The starting design is an antibody Fv modelled against YhbS, a predicted N-acetyltransferase from Halolactibacillus.

Target: MLTDCFRVTTHTLTPDIYIELRNKVAFKPYAYEDVVIALRHTLFSIVIFDGDKPVAIGRVVGDGRIVFFIKDVVIDPDYQRQSLGKMIMNEIDGYIDMVGCDGAYIALMATPGTEGFYEHLGFIQRPNDGLGAGMVKFLHK

Starting design: VH: QVQLVQSGAEVKKPGSSVKVSCKASGYNSLRFFMNWVRQAPGQGLEWMGEIYPEFGITYYNEKFKAKATITADKSTSTAYMELSSLRSEDTAVYYCARGSEHSPYLMGYWGQGTTVTVSS VL: DIQMTQSPSSLSASVGDRVTITCRASQDVLIKLNWYQQKPGKAPKLLIYYANNLESGVPSRFSGSGSGTDFTFTISSLQPEDIATYFCQQSSHNGWTFGGGTKVEIK

Predicted complex (target, then binder):
Amino acid sequence: MLTDCFRVTTHTLTPDIYIELRNKVAFKPYAYEDVVIALRHTLFSIVIFDGDKPVAIGRVVGDGRIVFFIKDVVIDPDYQRQSLGKMIMNEIDGYIDMVGCDGAYIALMATPGTEGFYEHLGFIQRPNDGLGAGMVKFLHK
Amino acid sequence: QVQLVQSGAEVKKPGSSVKVSCKASGYNSLRFFMNWVRQAPGQGLEWMGEIYPEFGITYYNEKFKAKATITADKSTSTAYMELSSLRSEDTAVYYCARGSEHSPYLMGYWGQGTTVTVSS
Amino acid sequence: DIQMTQSPSSLSASVGDRVTITCRASQDVLIKLNWYQQKPGKAPKLLIYYANNLESGVPSRFSGSGSGTDFTFTISSLQPEDIATYFCQQSSHNGWTFGGGTKVEIK
């Protein structure tokens, strides 16, 4: 019933929706102008709607062939545990399968507690015996 | 309801300039990219560039970067395209076009077009 | 610039026929290939975006497919109101480009 009410759309992530959903999970805010530029250069985006209400988002950045980075997978807290994360990742997998080359590098930074979800989808958790840690740096101005 | 209303037809001499306007109305008129597309008589379509009116962020087709200057006045929700050093090959219909909620980065809404005729 | 080659340049078909138009890009445009309809004296109308997505309010007889360099646009059952010129357009690179158009007529 509830799953039948969700509308999955692609390439529809606007700055307003981006900011709205990230604010609901208290992610670091970015200036509206920076969001406009970032989304203009995004390879693929998903918005899931309940009626007219955006309730989940995700996006892919990269070169469109070899390297893909999954960002901003955000579910409205009131819509948790309704498989929306899986719906987003299914769309992302479909996109990357269509455009990516054999052996394409697909990466993300999981939030704490979500590692198992991504491992079930085939992602490799790092560090491990063969692979070093992921590294993140934040630009400060 | 989104509507894009363009300025009227122009007849210009070679070497002059023209400024075409596109007034947007409806919900979130400043929060989508506004594009400019031209169509010469009996010819196909050419994308010229776009602007995000709220912040003046522009992207140009390199072919037209020296010919066209795209601007916006957010207080009037009006985008402009100025064509300089007009030549006969600049004779065309010029359209503005904006994204929609369903295709926000493309051209879902179109103006009626502005005919610019350049003749000696 | 990425050149977009449409084929055929014109066609005639009967009401109810399946119509197929092809578009070939000179370089990989991934999935960012769009289709427009233009009737004489009118502005273009977006029908399909990013290869296979129907724009809001577009009849389901219109469809698109493809990725990379080769794309197809289909009208499953041609209607009298579908008489128009159809254009493909790539939106993968900064210099967006259109195909030369395909004029569709009823015979």

Numbering runs sequentially along each chain, and antibody residues are marked heavy or light. Heavy F33, Y52, F55 and I57 lie against the target helix bearing Y32, E33, V36 and I37. Heavy E50 forms a salt bridge with target R40, as heavy R31 does with target D16. CDR-H3 runs beside target T12 to T14, while light L30 and I31 cover a patch around target Y95, M98 and V99. All structures and binding changes are computed, not measured, and reflect how a structure prediction model rates each variant's interface.

The first trial pairs heavy F33L with heavy I57R, and predicted binding is greatly reduced. Heavy F33 had rested on target V36 and R40, and heavy I57 on target E33, V36 and I37. The variant cannot be placed reliably, so its contacts are unknown. Losing a ring and bringing a charge to this partly hydrophobic surface could each be responsible.

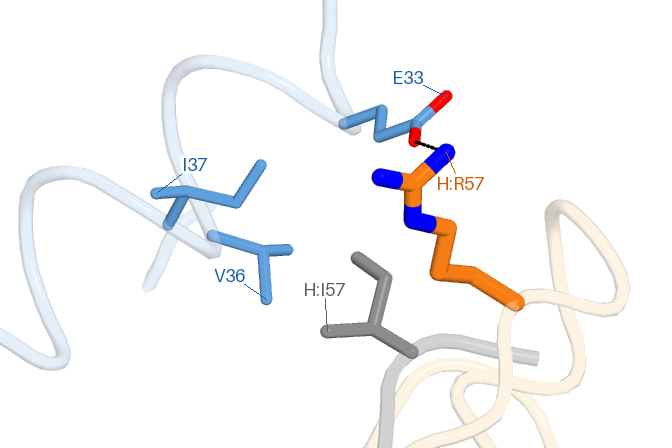
Heavy I57R beside target E33, V36 and I37, with the old side chain gray, the new one orange and target residues blue. Dashes in these pictures mark polar contacts in a single prediction; the discussion ignores those that don't recur across predictions.

Heavy E50G with heavy Y59I makes a far poorer predicted binder, again without a dependable pose. Glycine cannot form the salt bridge to target R40, and isoleucine lacks the ring and hydroxyl of a tyrosine that lay against R40 and hydrogen-bonded to target H41. Either loss may matter, and the starting design remains the current lead.

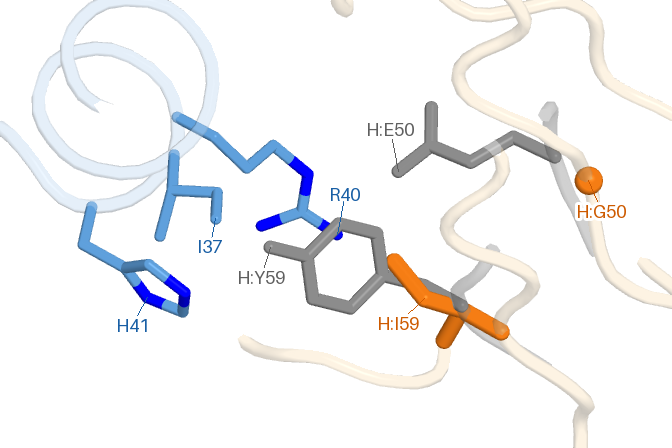
Heavy Y59I and E50G, laid onto the earlier pose, near target I37, R40 and H41.

With light I31T and light N94D, the modelled interface improves. Light N94 had no consistent partner, whereas the aspartate forms a salt bridge with target R40, joining heavy E50 around that positive charge. The smaller light T31 keeps contact with target M98 but eases away from Y95. The new charge pair is a plausible cause, though neither substitution is tested alone. Both enter the current lead.

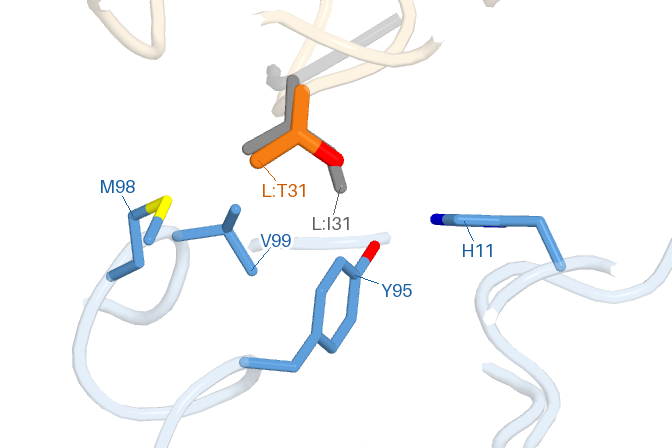
Light I31T among target H11, Y95, M98 and V99.

Heavy Y52F and light L30V leave predicted binding essentially unchanged. Phenylalanine gives up the hydrogen bond to target Y32 yet still sits against Y32 and V36, suggesting that the hydroxyl is dispensable. Valine meets target G64 and V99 as leucine did, although light S67 loses touch with target M98. The pair is not kept.

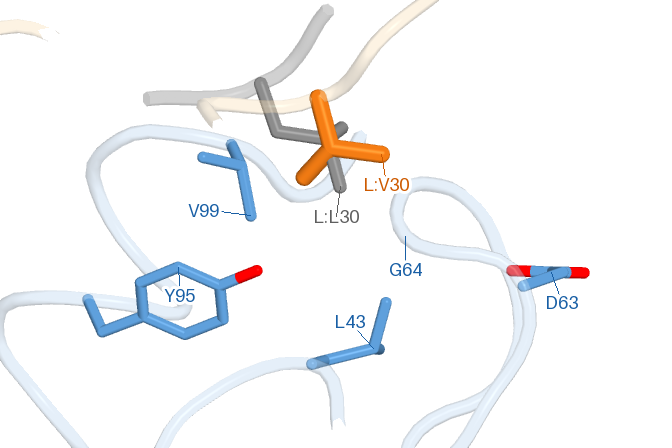
Light L30V near target G64, Y95 and V99.

Combining heavy Y52F with heavy P104I is expected to enhance affinity. The ring at heavy 52 again holds its place. Proline had touched target T12 and T14, while isoleucine reaches target P15, and its neighbours change partners. Heavy H102 settles against target T12, and heavy Y105 meets target L39 and switches its hydrogen bond from the backbone of target L13 to that of V36. In this model heavy R31 loses its salt bridge, and heavy I57 its contact with target V36. Removing the rigid proline may let CDR-H3 seat better, but the gain belongs to the pair, and both are carried forward.

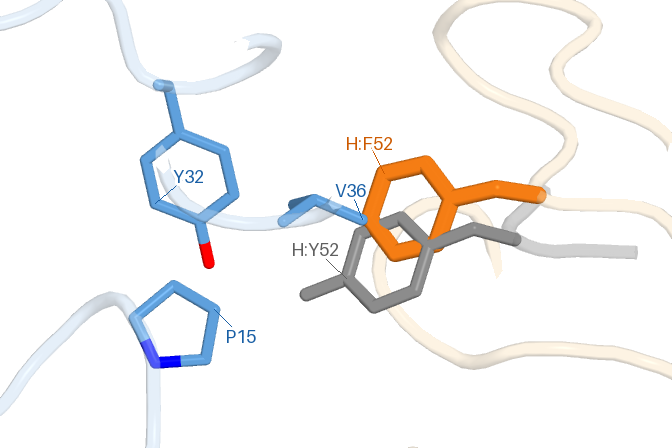
Heavy Y52F with target P15, Y32 and V36.

The next trial, heavy S103E with light L30I, is predicted to be harmful. Serine had only grazed target H11 and T14, and glutamate merely brushes T12. Light I30 adds target Y95 to its neighbours, but heavy H102 leaves target T12, and heavy Y105 loses a hydrogen bond that the current lead makes to the backbone of target R40. A longer side chain at heavy 103 may unsettle the loop. Both substitutions are dropped.

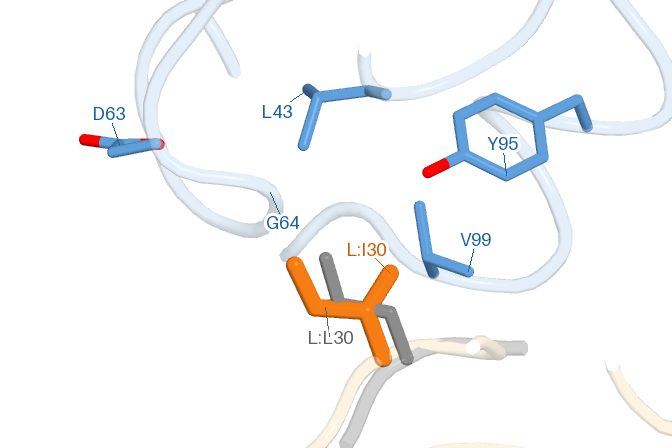
Light L30I beside target G64, Y95 and V99.

Heavy E101D and heavy S103N yield a better predicted binder. Aspartate, like glutamate before it, only skims target T14. Asparagine hydrogen-bonds to the backbone of target H11, which serine hardly reached, so a short amide may suit this loop. The contribution of each substitution is unresolved. Although heavy F33 loses contact with target R40, this variant becomes the current lead.

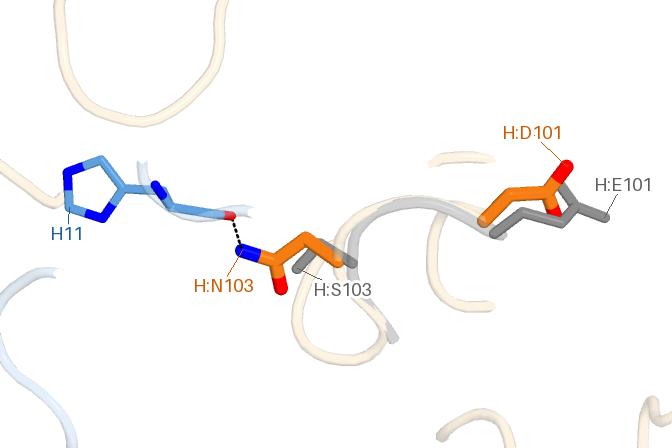
Heavy S103N and E101D with target H11.

When heavy N103Y is paired with light K32Q, the modelled interface deteriorates. Tyrosine spreads over target H11, T12 and L13 but forfeits the backbone hydrogen bond. Light K32 had bonded to the backbone of target T42 and leaned on L43, whereas glutamine finds no lasting partner. Heavy H102 and Y105 suffer the same losses seen with heavy S103E, again hinting that bulk at heavy 103 disturbs the loop, though the missing lysine could matter as much. The current lead stands.

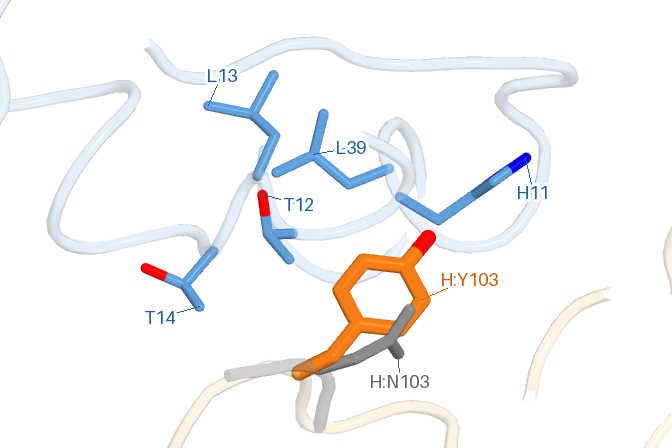
Heavy N103Y alongside target H11 to T14 and L39.

Heavy R31K with light L30V is predicted to be harmless, but brings no gain and is not adopted. In the current lead, heavy R31 once more forms its salt bridge with target D16 and also touches Y32. Lysine retains only the Y32 contact, so that bridge appears to add little. Valine again preserves leucine's contacts with target G64 and V99.

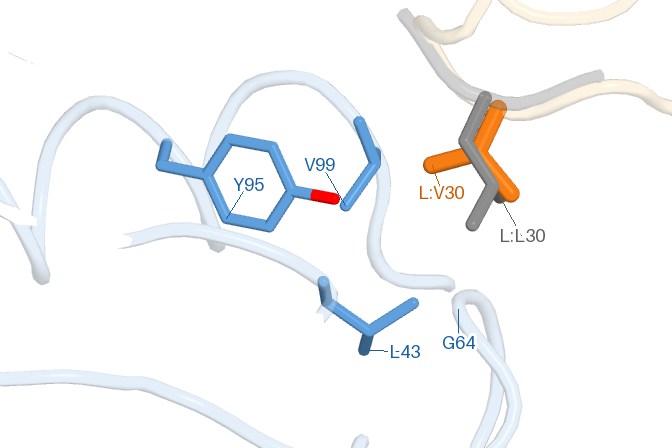
Light L30V with target L43, G64, Y95 and V99.

After light S92N and light W96Y, predicted binding is about the same. Neither serine nor asparagine at light 92 engages the target consistently. Tyrosine hydrogen-bonds to target R40, which tryptophan only brushed, but an arginine already paired with acidic residues may gain little from another polar partner. Neither substitution is retained.

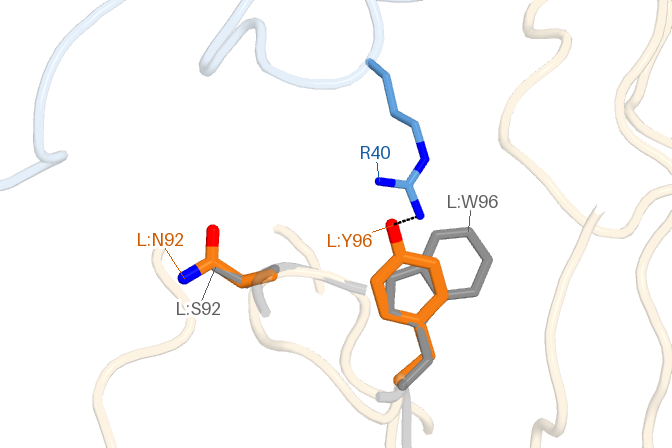
Light W96Y and S92N with target R40.

Heavy R31K together with light S91T is expected to be neutral for affinity. Lysine again keeps target Y32 and releases D16, while light 91 has no regular contact before or after. Light K32 also slips off target L43 at no evident cost. The current lead is unchanged.

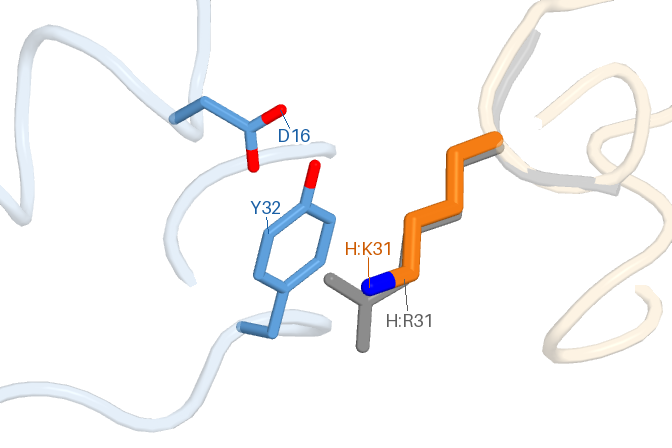
Heavy R31K near target D16 and Y32.

Heavy E50W and light T31W are predicted to be very harmful, and no trustworthy pose emerges. The first removes the acid that paired with target R40. The second puts a large ring where threonine made only glancing contact with target H11, Y95, M98 and V99. Lost charge pairing and crowding are both plausible causes, and the variant is discarded.

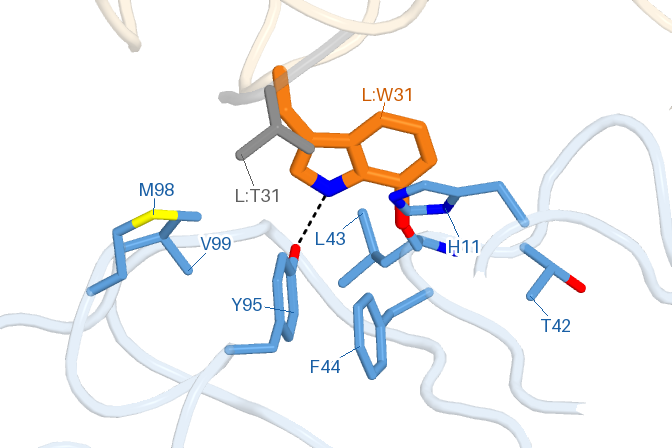
Light T31W among target H11, L43, Y95, M98 and V99.

With heavy F52G and light L30I, the modelled interface deteriorates sharply. Glycine leaves nothing to replace the ring against target Y32 and V36. Isoleucine still meets target G64 and V99, but light K32 and S67 part from target L43 and M98 respectively, while heavy F33 regains target R40. The missing ring seems the likeliest cause, although light L30I also appeared in an earlier setback. Neither is kept.

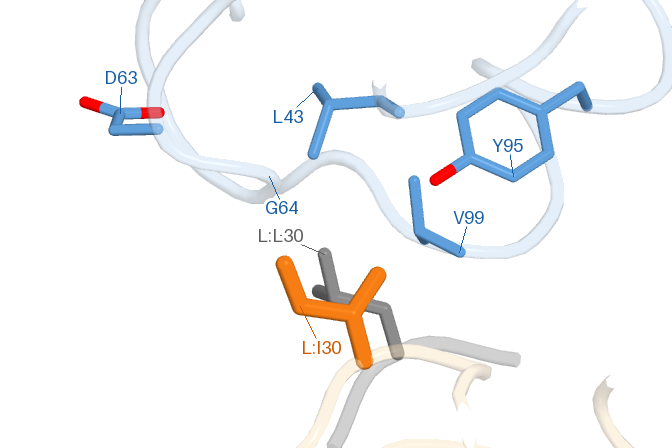
Light L30I near target L43, G64, Y95 and V99.

Heavy M34I and heavy T58L make no appreciable difference to predicted binding. Neither position has a stable contact with the target before or after, which fits the result, and the current lead stays.

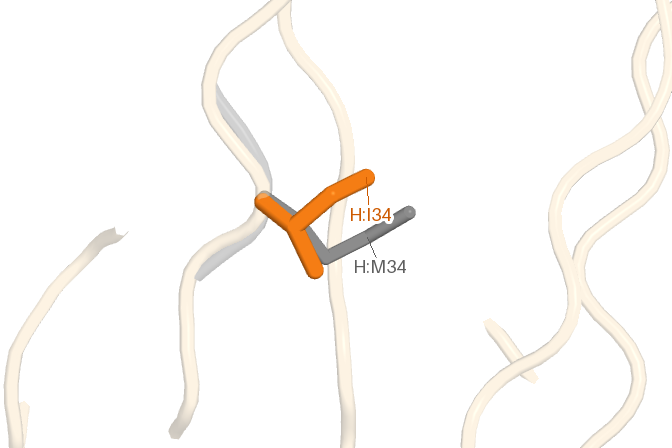
Heavy M34I, with no target residue close enough to be drawn.

The best design overall is the one formed in the seventh trial, carrying heavy Y52F, E101D, S103N and P104I with light I31T and N94D. It is a far better predicted binder than the start, and its interface is modelled with confidence.

Final design: VH: QVQLVQSGAEVKKPGSSVKVSCKASGYNSLRFFMNWVRQAPGQGLEWMGEIFPEFGITYYNEKFKAKATITADKSTSTAYMELSSLRSEDTAVYYCARGSDHNIYLMGYWGQGTTVTVSS VL: DIQMTQSPSSLSASVGDRVTITCRASQDVLTKLNWYQQKPGKAPKLLIYYANNLESGVPSRFSGSGSGTDFTFTISSLQPEDIATYFCQQSSHDGWTFGGGTKVEIK

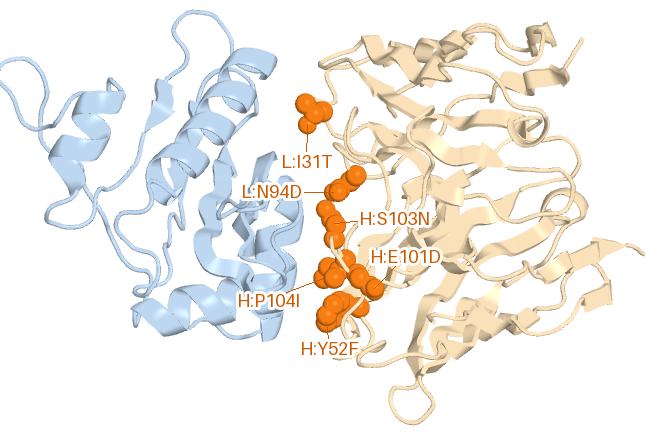
The whole final complex, with the target pale blue, the binder pale orange and side chains that differ from the start as orange spheres.

Because the substitutions came in pairs, the preferences of single positions are inferences. Around target R40, the predictions favor acids at heavy 50 and light 94, with tyrosines at heavy 59 and 105 alongside. Against the target helix from Y32 to I37, they favor aromatic and hydrophobic side chains: heavy F33, heavy I57 and a ring at heavy 52, which needs no hydroxyl. Along target H11 to P15, they favor a short amide at heavy 103 to bond with the backbone, and isoleucine over proline at heavy 104. On the light chain they favor lysine at 32, a small residue at 31, and leucine or valine over isoleucine at 30. The salt bridge to target D16 appears optional. What they disfavor is stripping rings from the helix contact, placing a positive charge at heavy 57, removing the acid at heavy 50, or adding bulk at heavy 103 or light 31.